Engineer: This site mixes charged side chains, hydrophobic patches and exposed backbone, so a binder has to cover the greasy parts without stranding polar groups. What are we working with?

Analyst: An antibody Fv against an RNA-binding protein from a Betaproteobacteria bacterium. All structures and binding effects here are computed, not measured.

Engineer: The target sequence is: MIKLDLAHLSREDLENAVMERCSQFGSVSQVVIVQDSANYTFALAAVEMSTAAEKMAVLRNLGDSLVDDTVVIRIEQQ

The starting Fv is: VH: QVQLQQPGTDLVKPGASVKLSCKASGYTFTSWIIHWVKQRPGQGLEWIGNILPGDGNTNQNEKFKNKATLTVDKSSSTAYMHLSSLTSEDSAVYYCAILIPDADYWGQGTTLTVSS VL: DIVMTQSQKFMSTSVGDRVSVTCKASQNIDNVLAWYQQKPGQSPKALIYSASSRYSGVPDRFTGSGSGTDFTLTISDVQSEDLTEYFCEQSYSKPLTFGGGTKLEIK

Numbering is sequential along each chain. H: and L: mark the heavy and light chains, and target residues have no prefix. The baseline is the best design so far. What happens with H:Leu99→Gly in CDR-H3, L:Ser50→Gly in CDR-L2 and L:Glu89→Leu in CDR-L3?

Analyst: Predicted binding is much weaker, with no reliable pose. In the baseline, H:Leu99 rests against Arg60 and hydrogen-bonds to Asn61 through its backbone, L:Glu89 forms a salt bridge with Arg60, and L:Ser50 only grazes the target. Removing both cover and countercharge from Arg60 probably hurts.

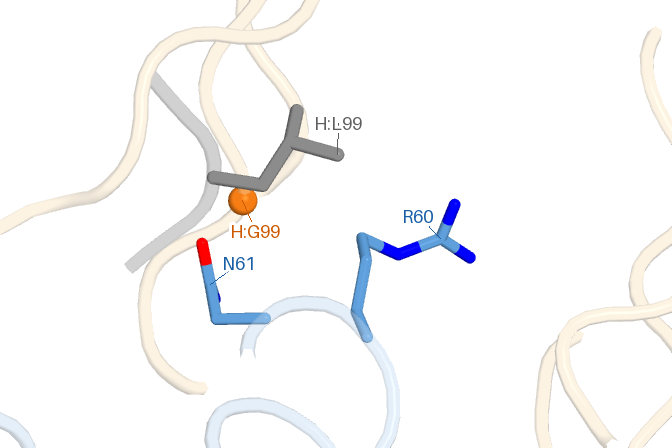
H:Leu99→Gly beside Arg60 and Asn61, with the old side chain gray, the new one orange and target residues blue. These views use one predicted model apiece and draw its polar contacts as dashes; a bond that most other predictions lack is treated as absent in the text.

Engineer: And H:Ser31→Asp in CDR-H1 with H:Asp55→Ser in CDR-H2?

Analyst: A large predicted loss, and the placement becomes uncertain. H:Ser31 only brushes Gln24, but H:Asp55 pairs with Arg21. Serine cannot replace that charge, which may explain the result.

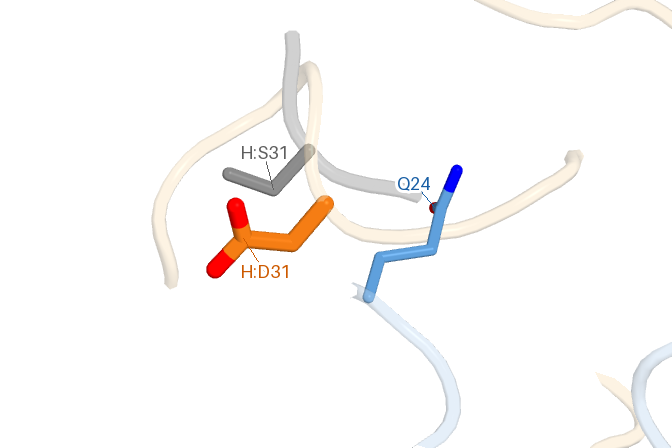
H:Ser31→Asp near Gln24, overlaid on the baseline pose.

Engineer: What about L:Val32→Asp, L:Tyr55→Thr and L:Tyr92→Phe, one in each light-chain loop?

Analyst: Predicted affinity decreases sharply, without a dependable pose. Aspartate puts charge where valine meets hydrophobic Leu59. The tyrosines donate or accept hydrogen bonds, L:Tyr55 with Arg60 and L:Tyr92 with the Leu66 backbone. Any of the substitutions could be responsible.

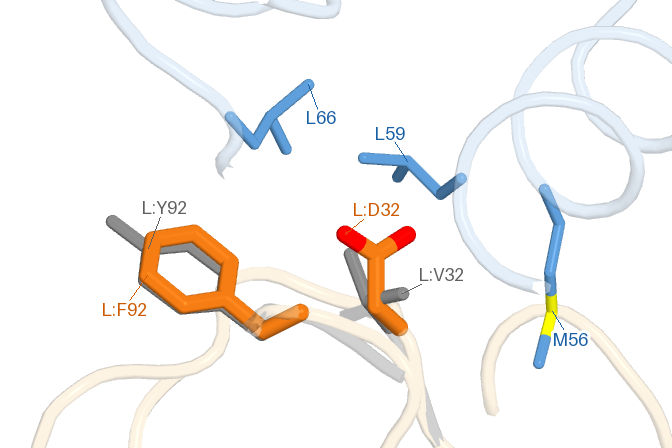
L:Tyr92→Phe and L:Val32→Asp with Met56, Leu59 and Leu66, overlaid on the baseline pose.

Engineer: How does H:Leu99→Ala fare with L:Tyr92→His and L:Ser93→Gly in CDR-L3?

Analyst: It gives far weaker predicted binding and no settled pose. Alanine offers Arg60 less cover, histidine may not reproduce tyrosine's fit against Leu66, and L:Ser93 is only marginally near Asp64. Shrinking H:Leu99 again accompanies a loss, though never in isolation.

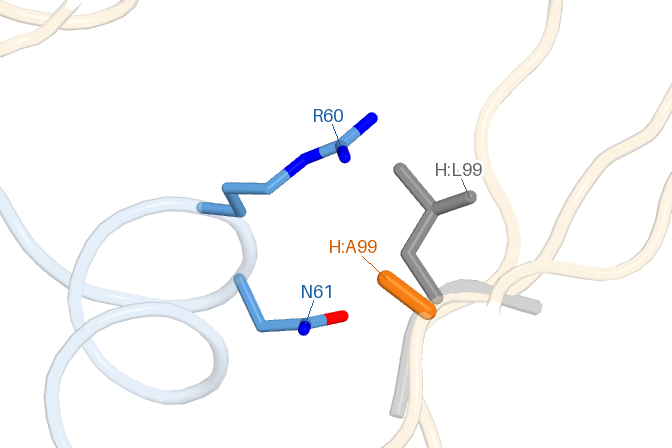
H:Leu99→Ala beside Arg60 and Asn61.

Engineer: Suppose the variant has H:Ile100→Val and H:Pro101→Tyr in CDR-H3, plus L:Val32→Ile.

Analyst: Predicted affinity decreases, and the pose is doubtful. H:Ile100 lies against Phe25, while H:Pro101 nestles among Phe25, Ala53, Glu54 and Ala57. Tyrosine may be too bulky there, although the shorter valine or the extra carbon near Leu59 could contribute.

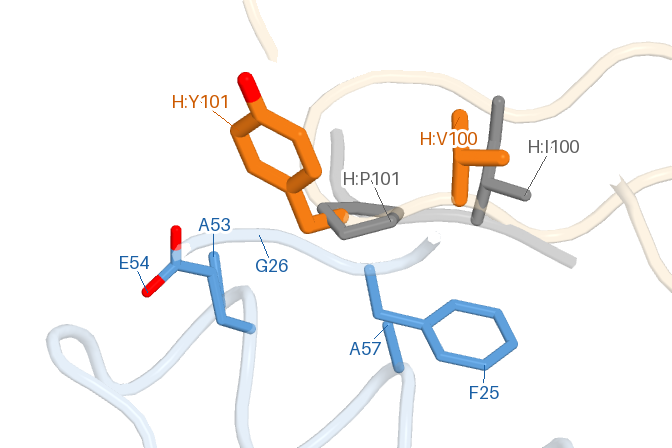
H:Pro101→Tyr and H:Ile100→Val with Phe25, Ala53, Glu54 and Ala57.

Engineer: What does H:Gly54→Lys do in CDR-H2?

Analyst: Predicted binding is stronger. Glycine makes no lasting contact, whereas lysine reaches Glu20 and forms a salt bridge. As the only substitution, it earns the credit, probably through that charge pairing. This variant becomes the baseline.

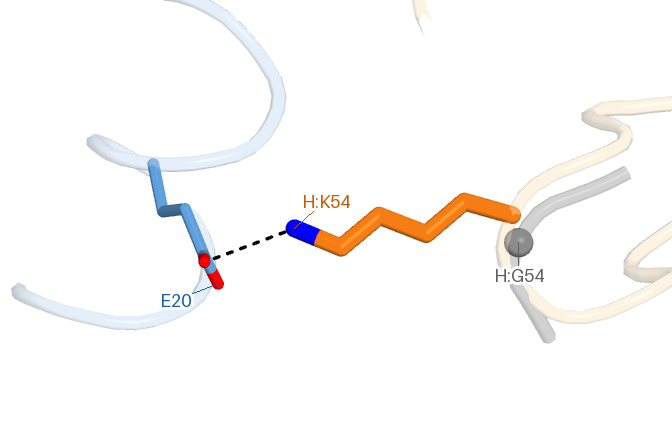
H:Gly54→Lys beside Glu20.

Engineer: Then H:Ile100→Val and H:Pro101→Leu, with L:Leu96→Val in CDR-L3?

Analyst: The predicted loss is large, with no trustworthy pose. L:Leu96 only skims Arg60, so suspicion falls on the pair facing Phe25. Leucine stays hydrophobic but lacks proline's compact ring, which may also hold the loop in shape.

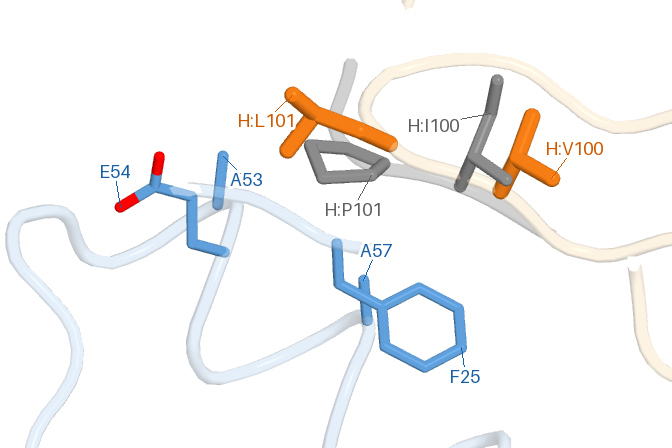
H:Pro101→Leu and H:Ile100→Val with Phe25, Ala53, Glu54 and Ala57.

Engineer: How about H:Leu52→Trp in CDR-H2, with L:Ser91→Ala and L:Lys94→His in CDR-L3?

Analyst: Predicted affinity increases. Where leucine hardly reaches Gln24, tryptophan lies against Glu20 and Arg21. Alanine keeps serine's contact with Arg60 and adds Met56. Lysine hydrogen-bonds to the backbone of Leu59 and Gly63; histidine uses that of Arg60 and Gly63 and leans on Leu62 and Gly63. L:Leu96 also closes on Arg60, while H:Ile33 loses Leu62. Better packing overall is a plausible cause, and all three carry forward.

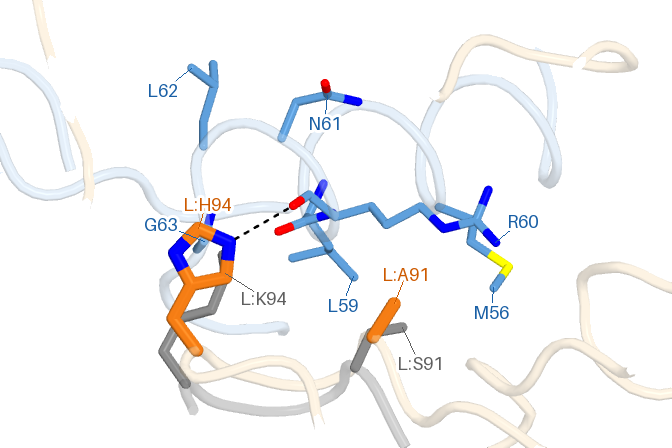
L:Lys94→His and L:Ser91→Ala along the target stretch from Met56 to Gly63.

Engineer: What comes of H:Trp52→Lys, H:Pro101→Arg and L:Ala91→Glu?

Analyst: Predicted binding is much weaker, and no convincing pose emerges. Opposite charges lie near each: Glu20, Glu54 and Arg60, respectively. But the baseline uses these positions for packing, and long charged side chains may fit poorly or be costly to strip of water.

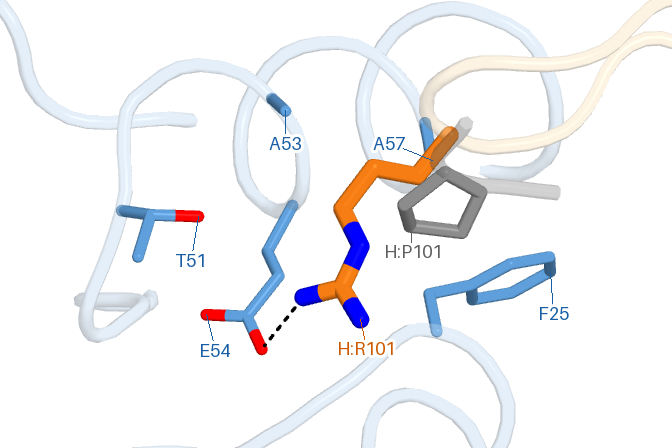
H:Pro101→Arg with Phe25, Ala53, Glu54 and Ala57.

Engineer: And H:Asn50→Gln in CDR-H2 with L:Tyr49→Leu in the framework?

Analyst: A large predicted loss. Glutamine keeps the hydrogen bond to the Asn61 backbone and adds packing there, while leucine keeps Ala53 and adds Met56. These contacts do not explain the loss, and show that touching more is not necessarily better.

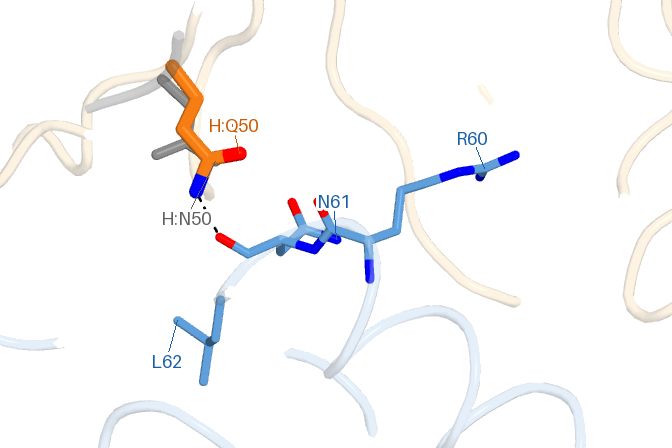
H:Asn50→Gln with Arg60, Asn61 and Leu62.

Engineer: What about L:Ser50→Asp alone?

Analyst: Predicted binding is essentially unchanged, so the baseline stays. Aspartate sits against Ala52 and Met56, which serine only grazes, but L:Ala91 loses Met56. The changes may cancel, and neither target residue offers a countercharge.

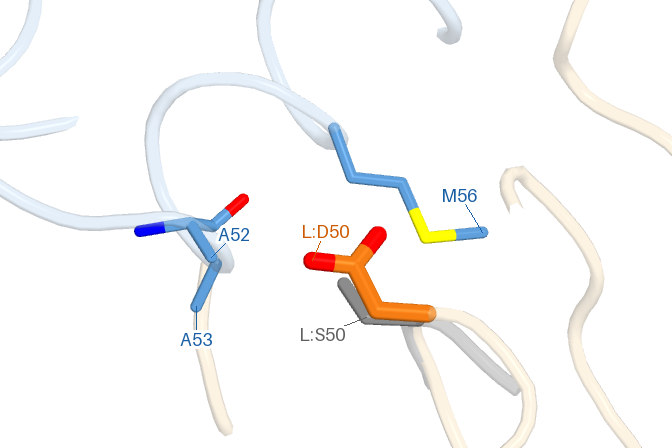
L:Ser50→Asp with Ala52, Ala53 and Met56.

Engineer: How do H:Ser31→Arg and L:Leu33→Lys, in CDR-H1 and CDR-L1, fare?

Analyst: They give a predicted gain, and both enter the baseline. Before and after, the heavy-chain position only brushes Gln24 and the light-chain position only brushes Met56. Direct contacts leave the gain unexplained; an effect on loop shape or overall charge is conjecture.

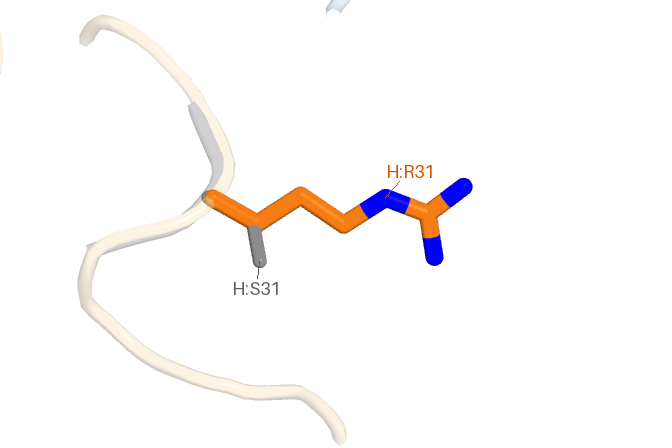
H:Ser31→Arg, with no target residue near enough to draw.

Engineer: What does H:Trp52→Gln do?

Analyst: Predicted affinity holds about level, and the baseline is kept. Tryptophan's packing on Glu20, Arg21 and Gln24 mostly disappears, and H:Trp32 and H:Ile33 lose contacts with Gln24. Meanwhile, H:Asn57 gains a hydrogen bond to the Met1 backbone and L:Tyr92 meets Leu66. The interface seems to compensate, so tryptophan looks dispensable.

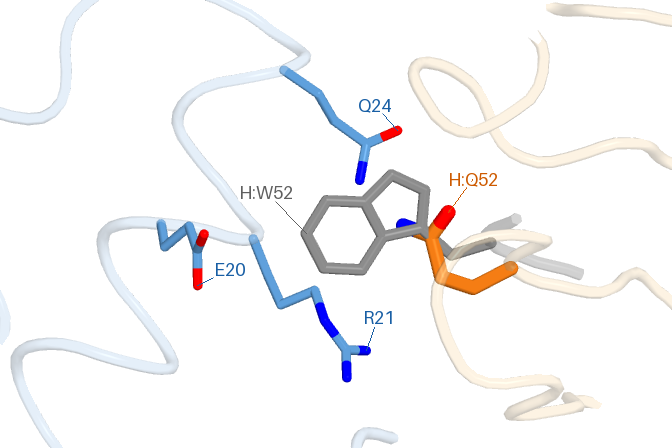
H:Trp52→Gln with Glu20, Arg21 and Gln24.

Engineer: And L:Ala34→Val in CDR-L1, with L:Glu89→Lys and L:Ala91→Gly?

Analyst: Predicted affinity falls steeply, leaving the pose unresolved. L:Ala34 hardly meets Met56 and Arg60, but glycine removes the methyl that L:Ala91 presses against them. Lysine replaces Arg60's salt-bridge partner with a like charge, the likeliest cause.

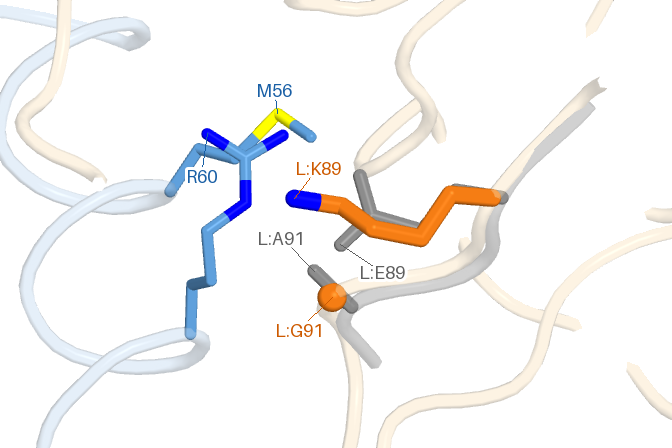
L:Ala91→Gly and L:Glu89→Lys with Met56 and Arg60, overlaid on the baseline pose.

Engineer: What about L:Ala34→Phe with L:Ala91→Pro?

Analyst: There is no appreciable predicted change, and neither is kept. Phenylalanine reaches Met56 and Arg60, while proline retains Arg60 but gives up Met56. Arg60 also gains a salt bridge from H:Asp104 and a hydrogen bond from L:Tyr36, and H:Asn59 settles against Met1. This region apparently tolerates some repacking with L:Glu89 in place.

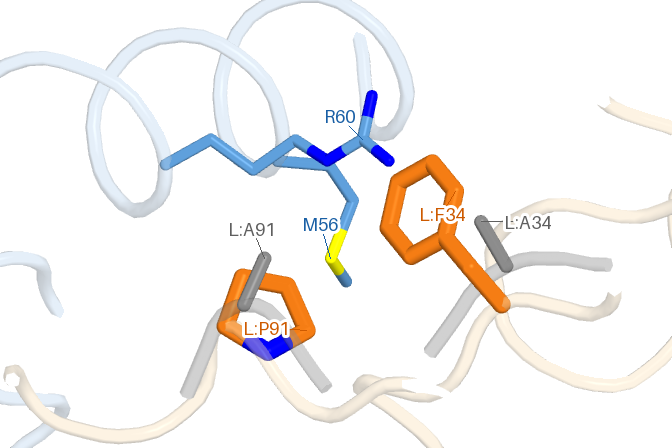
L:Ala91→Pro and L:Ala34→Phe with Met56 and Arg60.

Engineer: Which design is best overall?

Analyst: The one combining H:Ser31→Arg, H:Leu52→Trp, H:Gly54→Lys, L:Leu33→Lys, L:Ser91→Ala and L:Lys94→His. Its predicted binding is far stronger than the start's, and its interface is modelled with confidence.

Its sequence is: VH: QVQLQQPGTDLVKPGASVKLSCKASGYTFTRWIIHWVKQRPGQGLEWIGNIWPKDGNTNQNEKFKNKATLTVDKSSSTAYMHLSSLTSEDSAVYYCAILIPDADYWGQGTTLTVSS VL: DIVMTQSQKFMSTSVGDRVSVTCKASQNIDNVKAWYQQKPGQSPKALIYSASSRYSGVPDRFTGSGSGTDFTLTISDVQSEDLTEYFCEQAYSHPLTFGGGTKLEIK

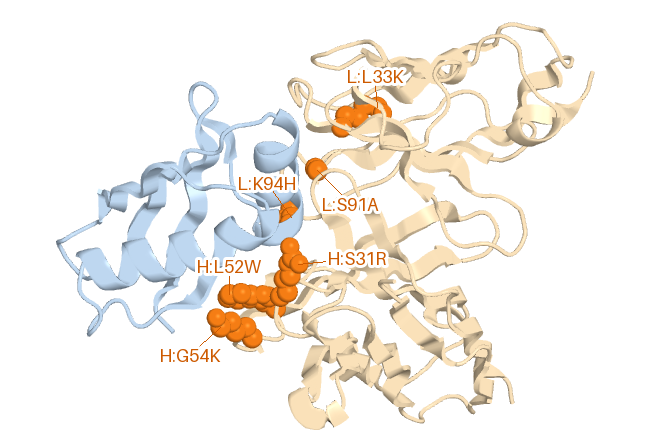
The final complex, with the target pale blue, the binder pale orange and side chains that differ from the start as orange spheres.

Engineer: So what does this target want from a binder?

Analyst: The predictions favor surrounding Arg60 with an acid at L:Glu89, a hydrogen-bonding ring at L:Tyr55 and nonpolar cover from H:Leu99, L:Ala91 and L:Leu96. They favor H:Ile100 and compact H:Pro101 against Phe25, and a small hydrophobe, L:Val32, against Leu59. Polar H:His35 and H:Asn50 serve Asn61, and L:His94 bonds to the nearby backbone. Glu20 and Arg21 take opposite charges, H:Lys54 and H:Asp55, with the lysine the only gain traced to a single substitution.

They disfavor removing or reversing the acids, shrinking H:Leu99, enlarging H:Pro101 and putting charge into tightly packed positions. Those warnings come from combined substitutions with uncertain poses, so the blame on any one position remains an inference.